# Nanobody against a 4'-phosphopantetheinyl transferase family protein: mutations at the interface, trial by trial

Target, a 4'-phosphopantetheinyl transferase family protein from Bacillota: MKIEEYEIRKINDFLTLEDLKDKLASNNLILIKAYTDKLLEEKLLPYLTKEEIIKSEDYKSEIAKINYLASRAIFNLVLKCLLEKEIDDLIVKRYKNNKPYLENTIGLKFNISHTEGLVLLAFLKEK

Starting binder, a nanobody: QVQLQESGGGLVQAGGSLRLSCAASGNLDDALMYGWYRQAPGKEREFVAGILITGTTLYADSVKGRFTISRDNAKNTVYLQMNSLKPEDTAVYYCAVYQQPGYSRLGQKLYWGQGTQVTVSS

Predicted structure:
């Protein structure tokens, strides 16, 4: 298993991700490290849902709300890059343990973890 | 439909202030963000400031600390307080609303007002 690592500090850094679909097909683990405290920009709005925007109110500080929204937008943008699908066609659901999964994709595994100002995304396509 | 009417533009000296207003009407149930964009002659329209339906604000780097966006939910009115104005702020300012109708992001649209001229003299 090969590990492909990417670092995202600006929205334009996502242009370097054009080949992610091909790298997933080779059983690669894709790690994306994104610095969220400076990434929430108006250009990310197409990658957010109203439900995600309202969900941000669950966070108490403005910094936490911004990091949540940036993390969600970055995740949705990366999924669009990986799957070459519109975000509206992706249905994210959760198991009872609150772990997210995609209902309408074949074999895509992902994890999201975040801390102050940083999100780490991991993607692996099974079989 | 969505209708946006800007007001408050004008001529002001550098260092001065203006307050822009935008009255929004129509079906706003799908709104995600209310905002201001601007376009100077010969340039592309650029983002200035936005306020999400939750109150979170976004600013272009060029206006941070000088401009403040706010919204009066009761009047469906969005404001842009512009302080410490510079000649490079001269532009037509457009009120905008970003909407996501229904379930599909394919219907996401940015609706514009007619614009209001802001001219900052040196």
């Amino acid at each position: 298993m090969k590990i492909e690592e990417y670092e995202i500090r600006k929205i334009n850094d996502f242009l370097t991700l054009e080949d992610l679909k091909d790298k997933l097909a080779s059983n690669n683990l894709i790690l994306i490290k994104a610095y969220t405290d400076k990434l929430l920009e108006e250009k990310l709005l197409p990658y957010l849902t109203k439900e995600e925007i309202i969900k941000s109110e669950d966070y108490k500080s403005e910094i936490a709300k911004i990091n949540y929204l940036a993390s969600r937008a970055i995740f949705n943008l990366v999924l669009k890059c990986l799957l070459e699908k519109e975000i509206d066609d992706l249905i994210v659901k959760r198991y009872k343990n609150n772990k997210p999964y995609l209902e309408n994709t074949i074999g895509l595994k992902f994890n999201i973890s975040h801390t102050e100002g940083l999100v780490l995304l991991a993607f692996l396509k099974e079989k | 439909q969505v209708q946006l009417q800007e007001s408050g533009g004008g001529l002001v000296q550098a260092g001065g202030s203006l307050r822009l207003s935008c009255a929004a009407s129509g079906n706003l149930d799908d709104a995600l963000m209310y905002g201001w964009y601007r376009q100077a002659p010969g340039k592309e329209r650029e983002f200035v400031a936005g306020i999400l339906i939750t109150g979170t604000t976004l600013y272009a780097d060029s206006v941070k600390g000088r401009f403040t966006i706010s919204r009066d939910n009761a009047k469906n009115t969005v404001y842009l307080q512009m302080n410490s104005l510079k000649p490079e702020d001269t532009a037509v300012y457009y009120c905008a609303v970003y909407q996501q109708p229904g379930y599909s992001r394919l219907g996401q649209k940015l609706y514009w007002g007619q614009g209001t001229q802001v001219t900052v003299s040196s």

The sequence shown for the target may be one domain of the full protein. Enzymes of this family attach the phosphopantetheine arm of coenzyme A to carrier proteins. Residues of both chains are numbered sequentially along the sequences above, not by an antibody scheme.

The site on the target mixes greasy and charged residues. Leu40, Leu45, Ile53 and Ile54 offer hydrophobic surface, as do Tyr47, Leu48, Ile87 and Leu90. Among them sit acidic Glu41, Glu42, Glu57, Glu62 and Asp88, and basic Lys50.

In the starting model, the binder's CDR1 places Leu32 on target Lys50 and Ile53, and Met33 on Leu45. In CDR2, Ile53 covers Lys50, Thr54 meets Ile53 and Glu57, and Leu58 covers Leu40. In CDR3, Tyr98 lies on Leu45 and Pro46, Gln100 hydrogen-bonds to the backbone of Lys50, and Arg105 sits beside Asp88.

Everything said here about structure and binding comes from computer prediction; nothing has been measured. Each trial changes two residues of the parent, the best design so far, so an outcome belongs to the pair.

## Trial 1: p.Thr54Asp and p.Leu106Ile

With p.Thr54Asp in CDR2 and p.Leu106Ile in CDR3, the design is far inferior to the parent by the score. The parent's Thr54 touches target Ile53 and Glu57, while Leu106 lies against Glu86 and its backbone hydrogen-bonds to Asp88. The variant's placement is too uncertain to read new contacts. A likely contributor is Asp54, whose negative charge would face that of Glu57. The parent stays.

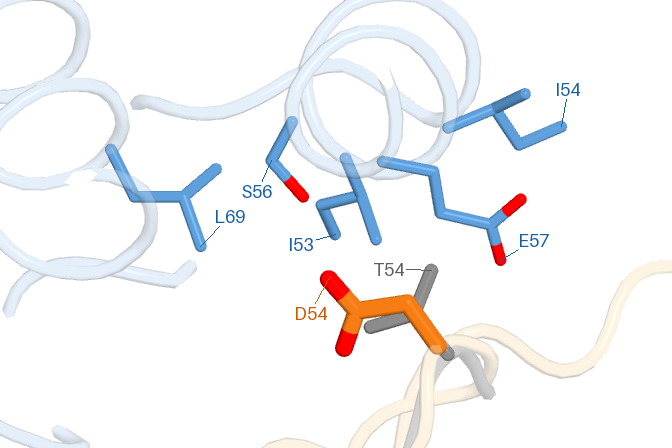
Close-up of p.Thr54Asp laid onto the earlier design's pose, near target Ile53, Ile54 and Glu57, with the old side chain gray, the new one orange and the target blue. Only one of the repeated predictions is pictured each time, with dashes for its possible hydrogen bonds; the text goes by what most predictions agree on, which may be fewer bonds.

## Trial 2: p.Leu32Ile and p.Leu106Glu

Joining p.Leu32Ile in CDR1 to p.Leu106Glu in CDR3 gives a design level with the parent by the score. Ile32 keeps Leu32's contacts with target Lys50 and Ile53, plausibly because it is just as greasy and similar in size. Glu106 has no lasting contact, but the binder's Arg105 now reaches Tyr47. The parent is unchanged.

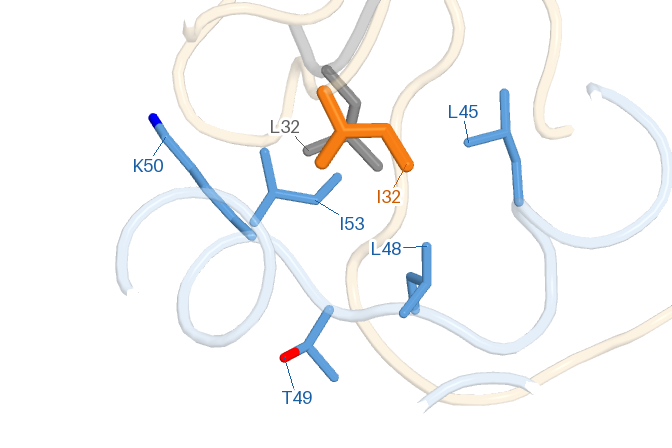
Close-up of p.Leu32Ile with target Leu45, Lys50 and Ile53.

## Trial 3: p.Ile53Asn and p.Leu58Tyr

Two CDR2 mutations, p.Ile53Asn and p.Leu58Tyr, make a design far inferior by the score. In the parent, Ile53 covers target Lys50 and Leu58 covers Leu40. The model finds no reliable placement for the variant, so its contacts are unknown. Asn53 is polar where Ile53 was greasy, which may weaken the packing, though Tyr58 could be equally to blame. The parent is kept.

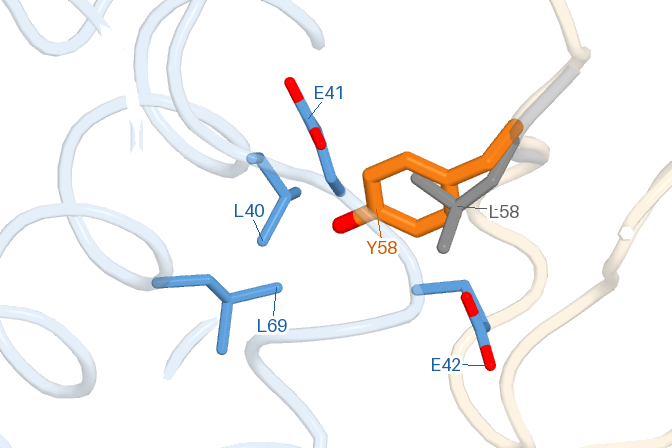
Close-up of p.Leu58Tyr laid onto the earlier design's pose, near target Leu40, Glu41 and Glu42.

## Trial 4: p.Asp30Tyr and p.Arg105Tyr

Here p.Asp30Tyr in CDR1 joins p.Arg105Tyr in CDR3, and the result is inferior by the score. Residue 30 only grazes target Lys50 before and after. Arg105 had lain against Thr49, Ile87 and Asp88; Tyr105 turns to Tyr47, Thr49 and Asn76, with a hydrogen bond to Asn76. The backbone bonds from binder residues 105 and 106 to Asp88 both vanish. Losing a positive charge beside acidic Asp88 probably hurts. The parent stands.

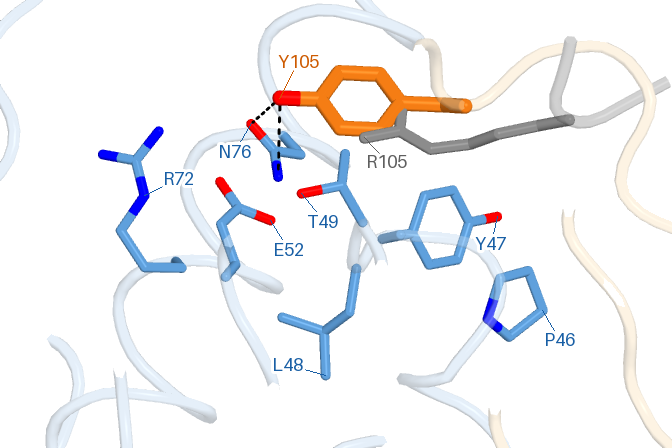
Close-up of p.Arg105Tyr with target Tyr47, Thr49 and Asn76.

## Trial 5: p.Asp30Asn and p.Tyr98Ile

The pair p.Asp30Asn in CDR1 and p.Tyr98Ile in CDR3 comes out level by the score. Asn30 still only brushes target Lys50. Tyr98 rested on Leu45 and Pro46, whereas the smaller Ile98 just reaches Leu45. The binder's Leu52 now covers Leu45, Gln100 bonds to the backbone of Leu48, and the backbones of Tyr103 and Lys50 pair. Against that, Arg105 leaves Ile87, and the backbone bonds to Asp88 go. Gains and losses may roughly cancel. The parent remains.

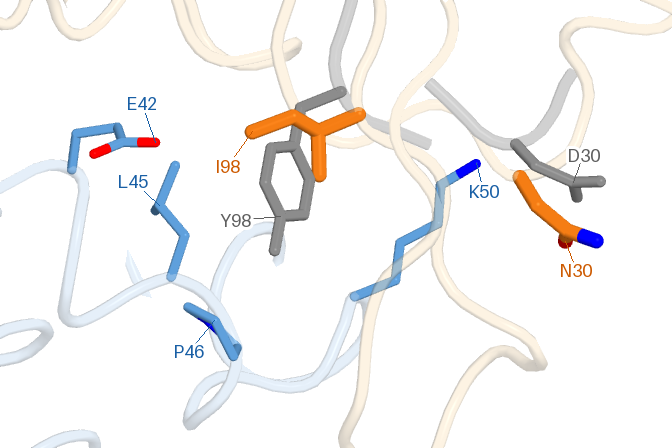
Close-up of p.Tyr98Ile and p.Asp30Asn with target Leu45, Pro46 and Lys50.

## Trial 6: p.Thr54Ser and p.Tyr103Leu

With p.Thr54Ser in CDR2 and p.Tyr103Leu in CDR3, the score again puts the design level with the parent. Ser54 keeps Thr54's contacts with target Ile53 and Glu57, as a similarly small hydroxyl side chain might. Tyr103 barely met Asp88; Leu103 settles among Tyr47, Leu48, Thr49 and Asn76. Elsewhere, Gln100 loses its bond to the backbone of Lys50, Tyr98 leaves Pro46 and Arg105 leaves Ile87. The parent does not change.

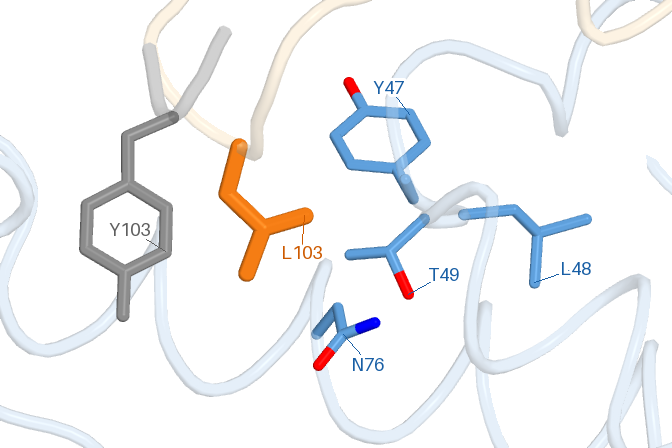
Close-up of p.Tyr103Leu, the old binder laid onto the new pose, with target Tyr47, Leu48, Thr49 and Asn76.

## Trial 7: p.Thr54Asn and p.Leu106Tyr

Combining p.Thr54Asn in CDR2 with p.Leu106Tyr in CDR3 yields a design far inferior by the score. The contacts at stake are those of Thr54 with target Ile53 and Glu57, and of Leu106 with Glu86 and Asp88. The variant has no trustworthy placement, so what replaces them cannot be read. Tyr106 is much bulkier than Leu106 and may not fit, but neither mutation is isolated. The parent is retained.

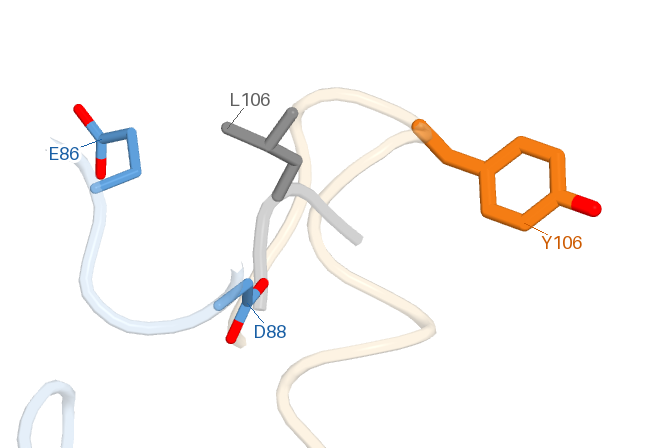
Close-up of p.Leu106Tyr laid onto the earlier design's pose, near target Glu86 and Asp88.

## Trial 8: p.Tyr103Pro and p.Ser104Gly

Two neighbors in CDR3 change, p.Tyr103Pro and p.Ser104Gly, and the design is superior by the score. On paper it gives something up: Ser104's hydrogen bond to target Asp88 disappears, Pro103 makes no lasting contact and Gly104 only grazes the surface. The gains lie elsewhere, with the binder's Leu106 moving onto Tyr47 and Leu48, and Leu52 onto Leu45. Proline stiffens a backbone and glycine loosens it, so the loop may simply settle differently. Both mutations carry forward in the new parent.

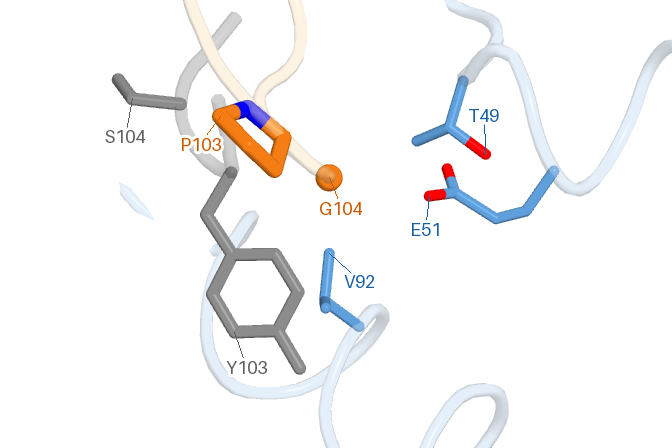
Close-up of p.Ser104Gly and p.Tyr103Pro, the old binder laid onto the new pose, with target Thr49, Glu51 and Val92.

## Trial 9: p.Ile53Lys and p.Gln108Asn

Putting p.Ile53Lys in CDR2 and p.Gln108Asn in CDR3 into the new parent leaves it far inferior by the score. Ile53 lies on target Lys50 and Ile54; Gln108 merely grazes Pro46. No dependable placement emerges for the variant. Lys53 would bring a positive charge up to Lys50, a probable source of repulsion. The parent holds.

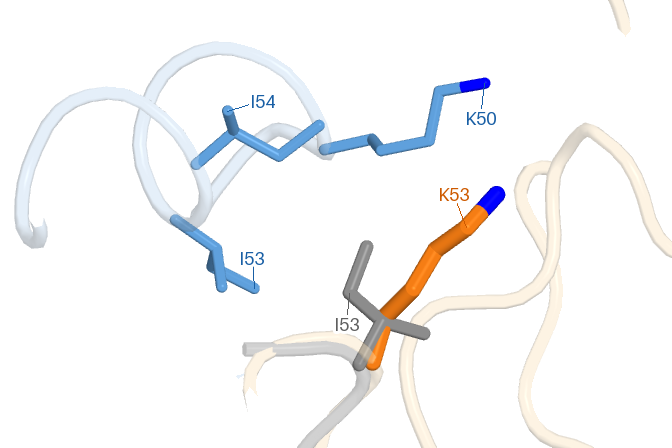
Close-up of p.Ile53Lys with target Lys50, Ile53 and Ile54.

## Trial 10: p.Leu32Arg and p.Thr56Asp

Charge enters twice, through p.Leu32Arg in CDR1 and p.Thr56Asp in CDR2, and the design is far inferior by the score. Leu32 sits on target Lys50 and Ile53, while Thr56 lightly touches Leu40 and Glu62. The variant's position cannot be modelled with confidence. Each new side chain would face a like charge, Arg32 near Lys50 and Asp56 near Glu62, which likely works against both. The parent is not replaced.

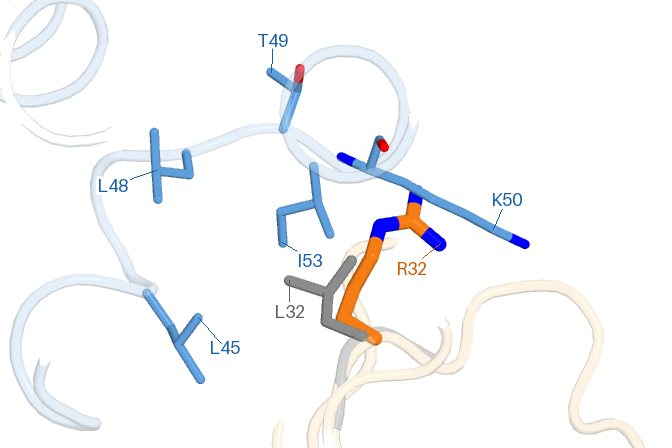
Close-up of p.Leu32Arg laid onto the earlier design's pose, near target Leu48, Lys50 and Ile53.

## Trial 11: p.Gln100Tyr and p.Gly107Phe

Both p.Gln100Tyr and p.Gly107Phe fall in CDR3, and together they are far inferior by the score. Gln100 rests on target Lys50 and bonds to its backbone; Gly107 pairs backbone to backbone with Pro46. Neither contact can be confirmed in the variant, whose placement is unclear. Phe107 puts a large ring where there was no side chain, and crowding is a reasonable suspicion. The parent stays in place.

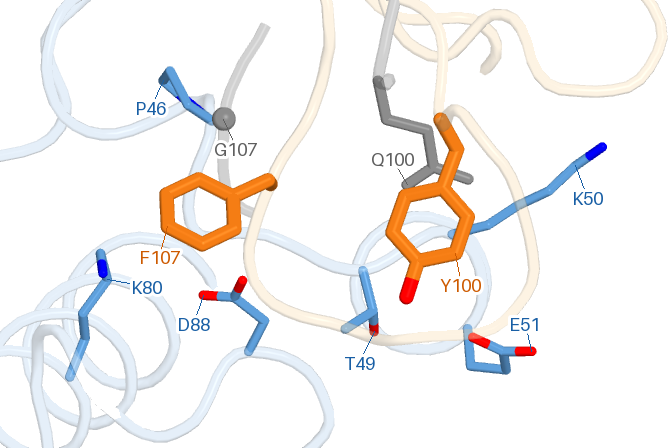
Close-up of p.Gly107Phe and p.Gln100Tyr with target Pro46, Lys50 and Glu51.

## Trial 12: p.Gly104Leu and p.Arg105Ala

Adjacent CDR3 mutations p.Gly104Leu and p.Arg105Ala give a design inferior by the score. In this parent Arg105 forms a salt bridge with target Asp88; Ala105 only skims Pro46. Leu104 gains Asn76, yet the whole binder shifts: Leu52 leaves Leu45, Leu106 leaves Leu48, and Gln100 drops its bond to the backbone of Lys50. Loss of the salt bridge is a plausible part of the cause. The parent survives.

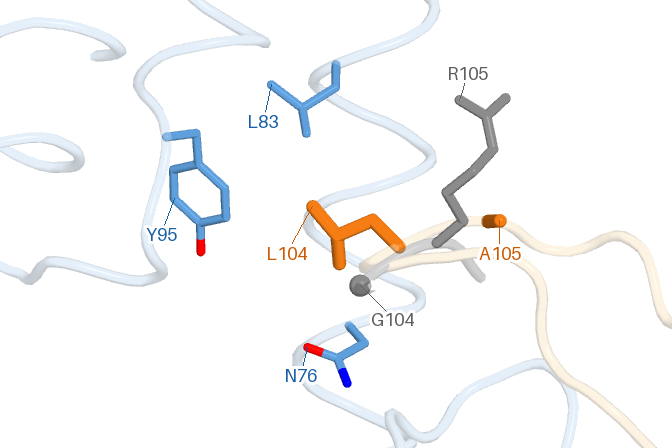
Close-up of p.Gly104Leu and p.Arg105Ala, the old binder laid onto the new pose, with target Asn76, Leu83 and Tyr95.

## Trial 13: p.Leu52Ser and p.Leu58Thr

Swapping two CDR2 leucines, p.Leu52Ser and p.Leu58Thr, produces a design far inferior by the score. Leu52 covers target Leu45 and Leu58 covers Leu40. The variant's placement is not reliable enough to show what remains. Smaller, more polar side chains would be expected to bury less greasy surface against these two leucines. The parent is still the one to beat.

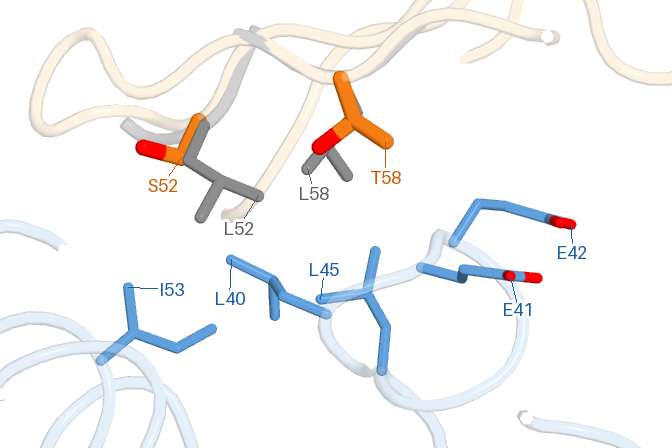
Close-up of p.Leu58Thr and p.Leu52Ser laid onto the earlier design's pose, near target Leu40 and Leu45.

## Trial 14: p.Leu32His and p.Leu106Val

Pairing p.Leu32His in CDR1 with p.Leu106Val in CDR3 is inferior by the score. His32 keeps target Lys50 and Ile53 and adds a hydrogen bond to the backbone of Leu48. Val106 holds Tyr47 and Asn76 but loses Leu48 and Ile87, probably because it is shorter than leucine. The binder's Leu52 and Tyr98 also leave Leu45, and Arg105 leaves Asp88, while Gln100 and Gly104 gain bonds to Glu51. The parent persists.

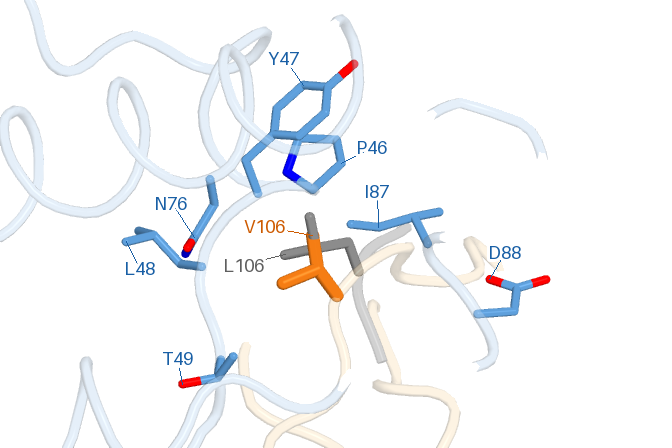
Close-up of p.Leu106Val with target Tyr47, Leu48, Asn76 and Ile87.

## Trial 15: p.Asp30Leu and p.Leu32Met

The CDR1 pair p.Asp30Leu and p.Leu32Met is superior by the score. Leu30 only grazes target Lys50, as Asp30 did. Met32 keeps Lys50 and Ile53 and adds Thr49, and the backbone of the binder's Ala31 now hydrogen-bonds to Lys50. Methionine's long, greasy side chain may suit this patch, though the pair leaves the credit undivided. Both mutations join the parent.

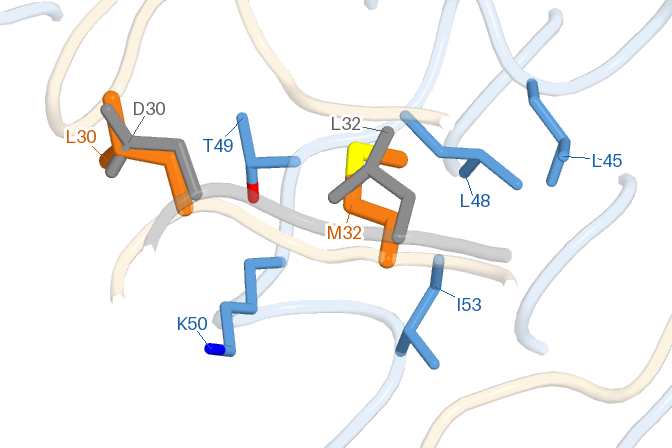
Close-up of p.Leu32Met and p.Asp30Leu with target Thr49, Lys50 and Ile53.

## Trial 16: p.Leu28Asp and p.Arg105His

Adding p.Leu28Asp in CDR1 and p.Arg105His in CDR3 makes the parent inferior by the score. Residue 28 hardly meets target Lys50 either way, so the opposite charge of Asp28 earns no firm contact. Arg105 now lies on Ile91, and His105 gives that up for a light touch on Thr49. Histidine's shorter reach may explain this. The parent carries on.

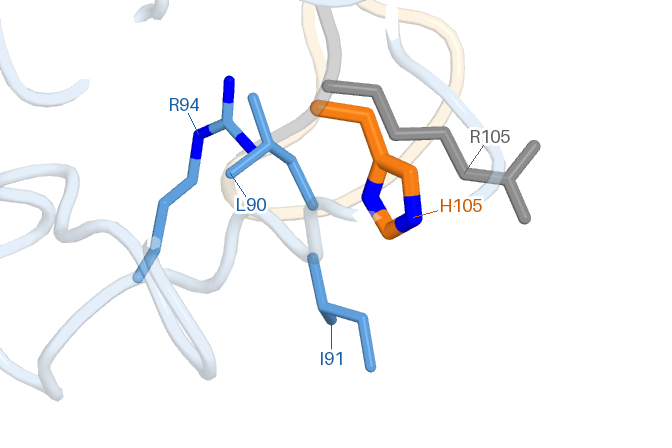
Close-up of p.Arg105His with target Leu90, Ile91 and Arg94.

## Trial 17: p.Met32Leu and p.Pro101Leu

Reverting CDR1 with p.Met32Leu while adding p.Pro101Leu in CDR3 is far inferior by the score. Leu32 loses target Thr49, and Ala31's backbone bond to Lys50 goes too. Leu101 lands on Asp88, where Pro101 touched nothing lasting. The binder's Gln100 and Leu106 gain Thr49, Gln108 gains Pro46, and Tyr98 loses it. These contacts do not account for so large a drop. The parent is untouched.

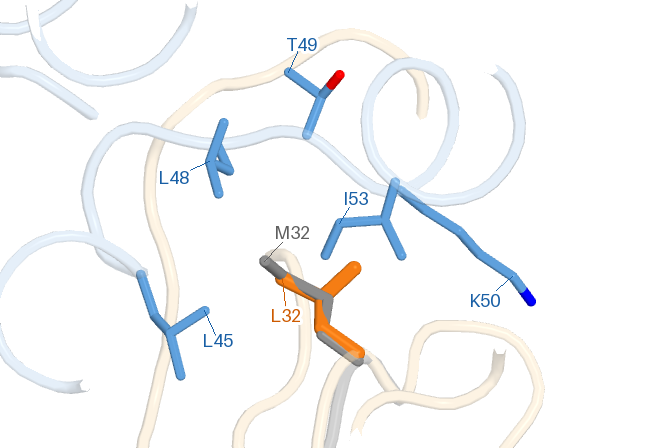
Close-up of p.Met32Leu with target Thr49, Lys50 and Ile53.

## Trial 18: p.Ala31Phe and p.Thr56Arg

With p.Ala31Phe in CDR1 and p.Thr56Arg in CDR2, the design is inferior by the score. Arg56 forms salt bridges with target Glu41, Glu57 and Glu62, as opposite charges should. Yet Phe31 loses the backbone bond to Lys50, and the binder's Leu52, Leu58 and Tyr98 leave Leu45, Leu40 and Pro46. The new charge pairs apparently do not repay the lost contacts. The parent is kept.

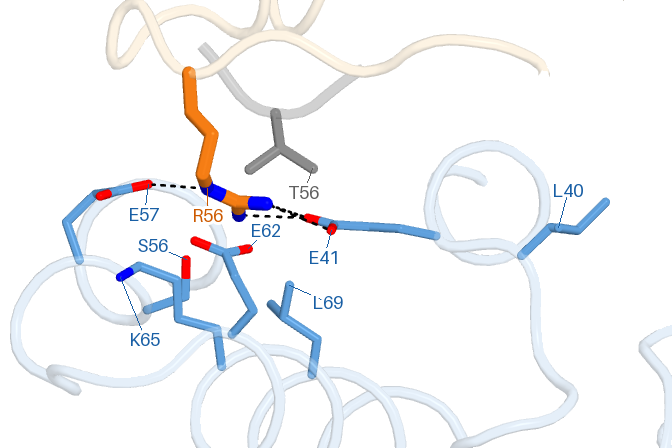
Close-up of p.Thr56Arg with target Glu41, Glu57, Glu62 and Lys65.

## The best design

The overall best is the parent set in trial 15, carrying p.Asp30Leu, p.Leu32Met, p.Tyr103Pro and p.Ser104Gly. It is far superior to the starting binder by the score, and its interface is predicted with confidence.

Final binder: QVQLQESGGGLVQAGGSLRLSCAASGNLDLAMMYGWYRQAPGKEREFVAGILITGTTLYADSVKGRFTISRDNAKNTVYLQMNSLKPEDTAVYYCAVYQQPGPGRLGQKLYWGQGTQVTVSS

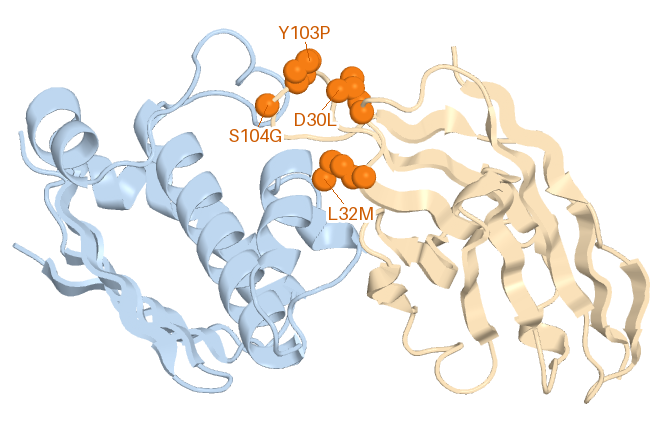
The whole final complex, target pale blue and binder pale orange, with the side chains that differ from the start as orange spheres.

## What this target wants from a binder

The predictions favor a greasy CDR2. Leu52, Ile53 and Leu58 cover target Leu45, Lys50, Ile54 and Leu40, and every polar or bulkier replacement tried there belongs to a far inferior pair. Position 32 also favors a greasy side chain: Met is in the best design and Ile holds level, while Arg and His appear only in losing pairs.

In CDR3, Leu106 serves best among Tyr47, Leu48, Ile87 and Leu90, although Glu106 was level in the starting context. Arg105 is worth keeping, since Tyr, Ala and His all sit in inferior pairs. Gln100 and Gly107 hold backbone contacts with Lys50 and Pro46, and their one joint replacement fails badly. Pro103 with Gly104 is favored as a pair.

At position 54, keep a small hydroxyl: Thr or Ser, not Asp or Asn. Avoid setting like charges against Lys50 or the glutamates, and do not assume that new salt bridges at position 56 will pay for lost packing. Because mutations came in pairs, these remain leanings, not proofs.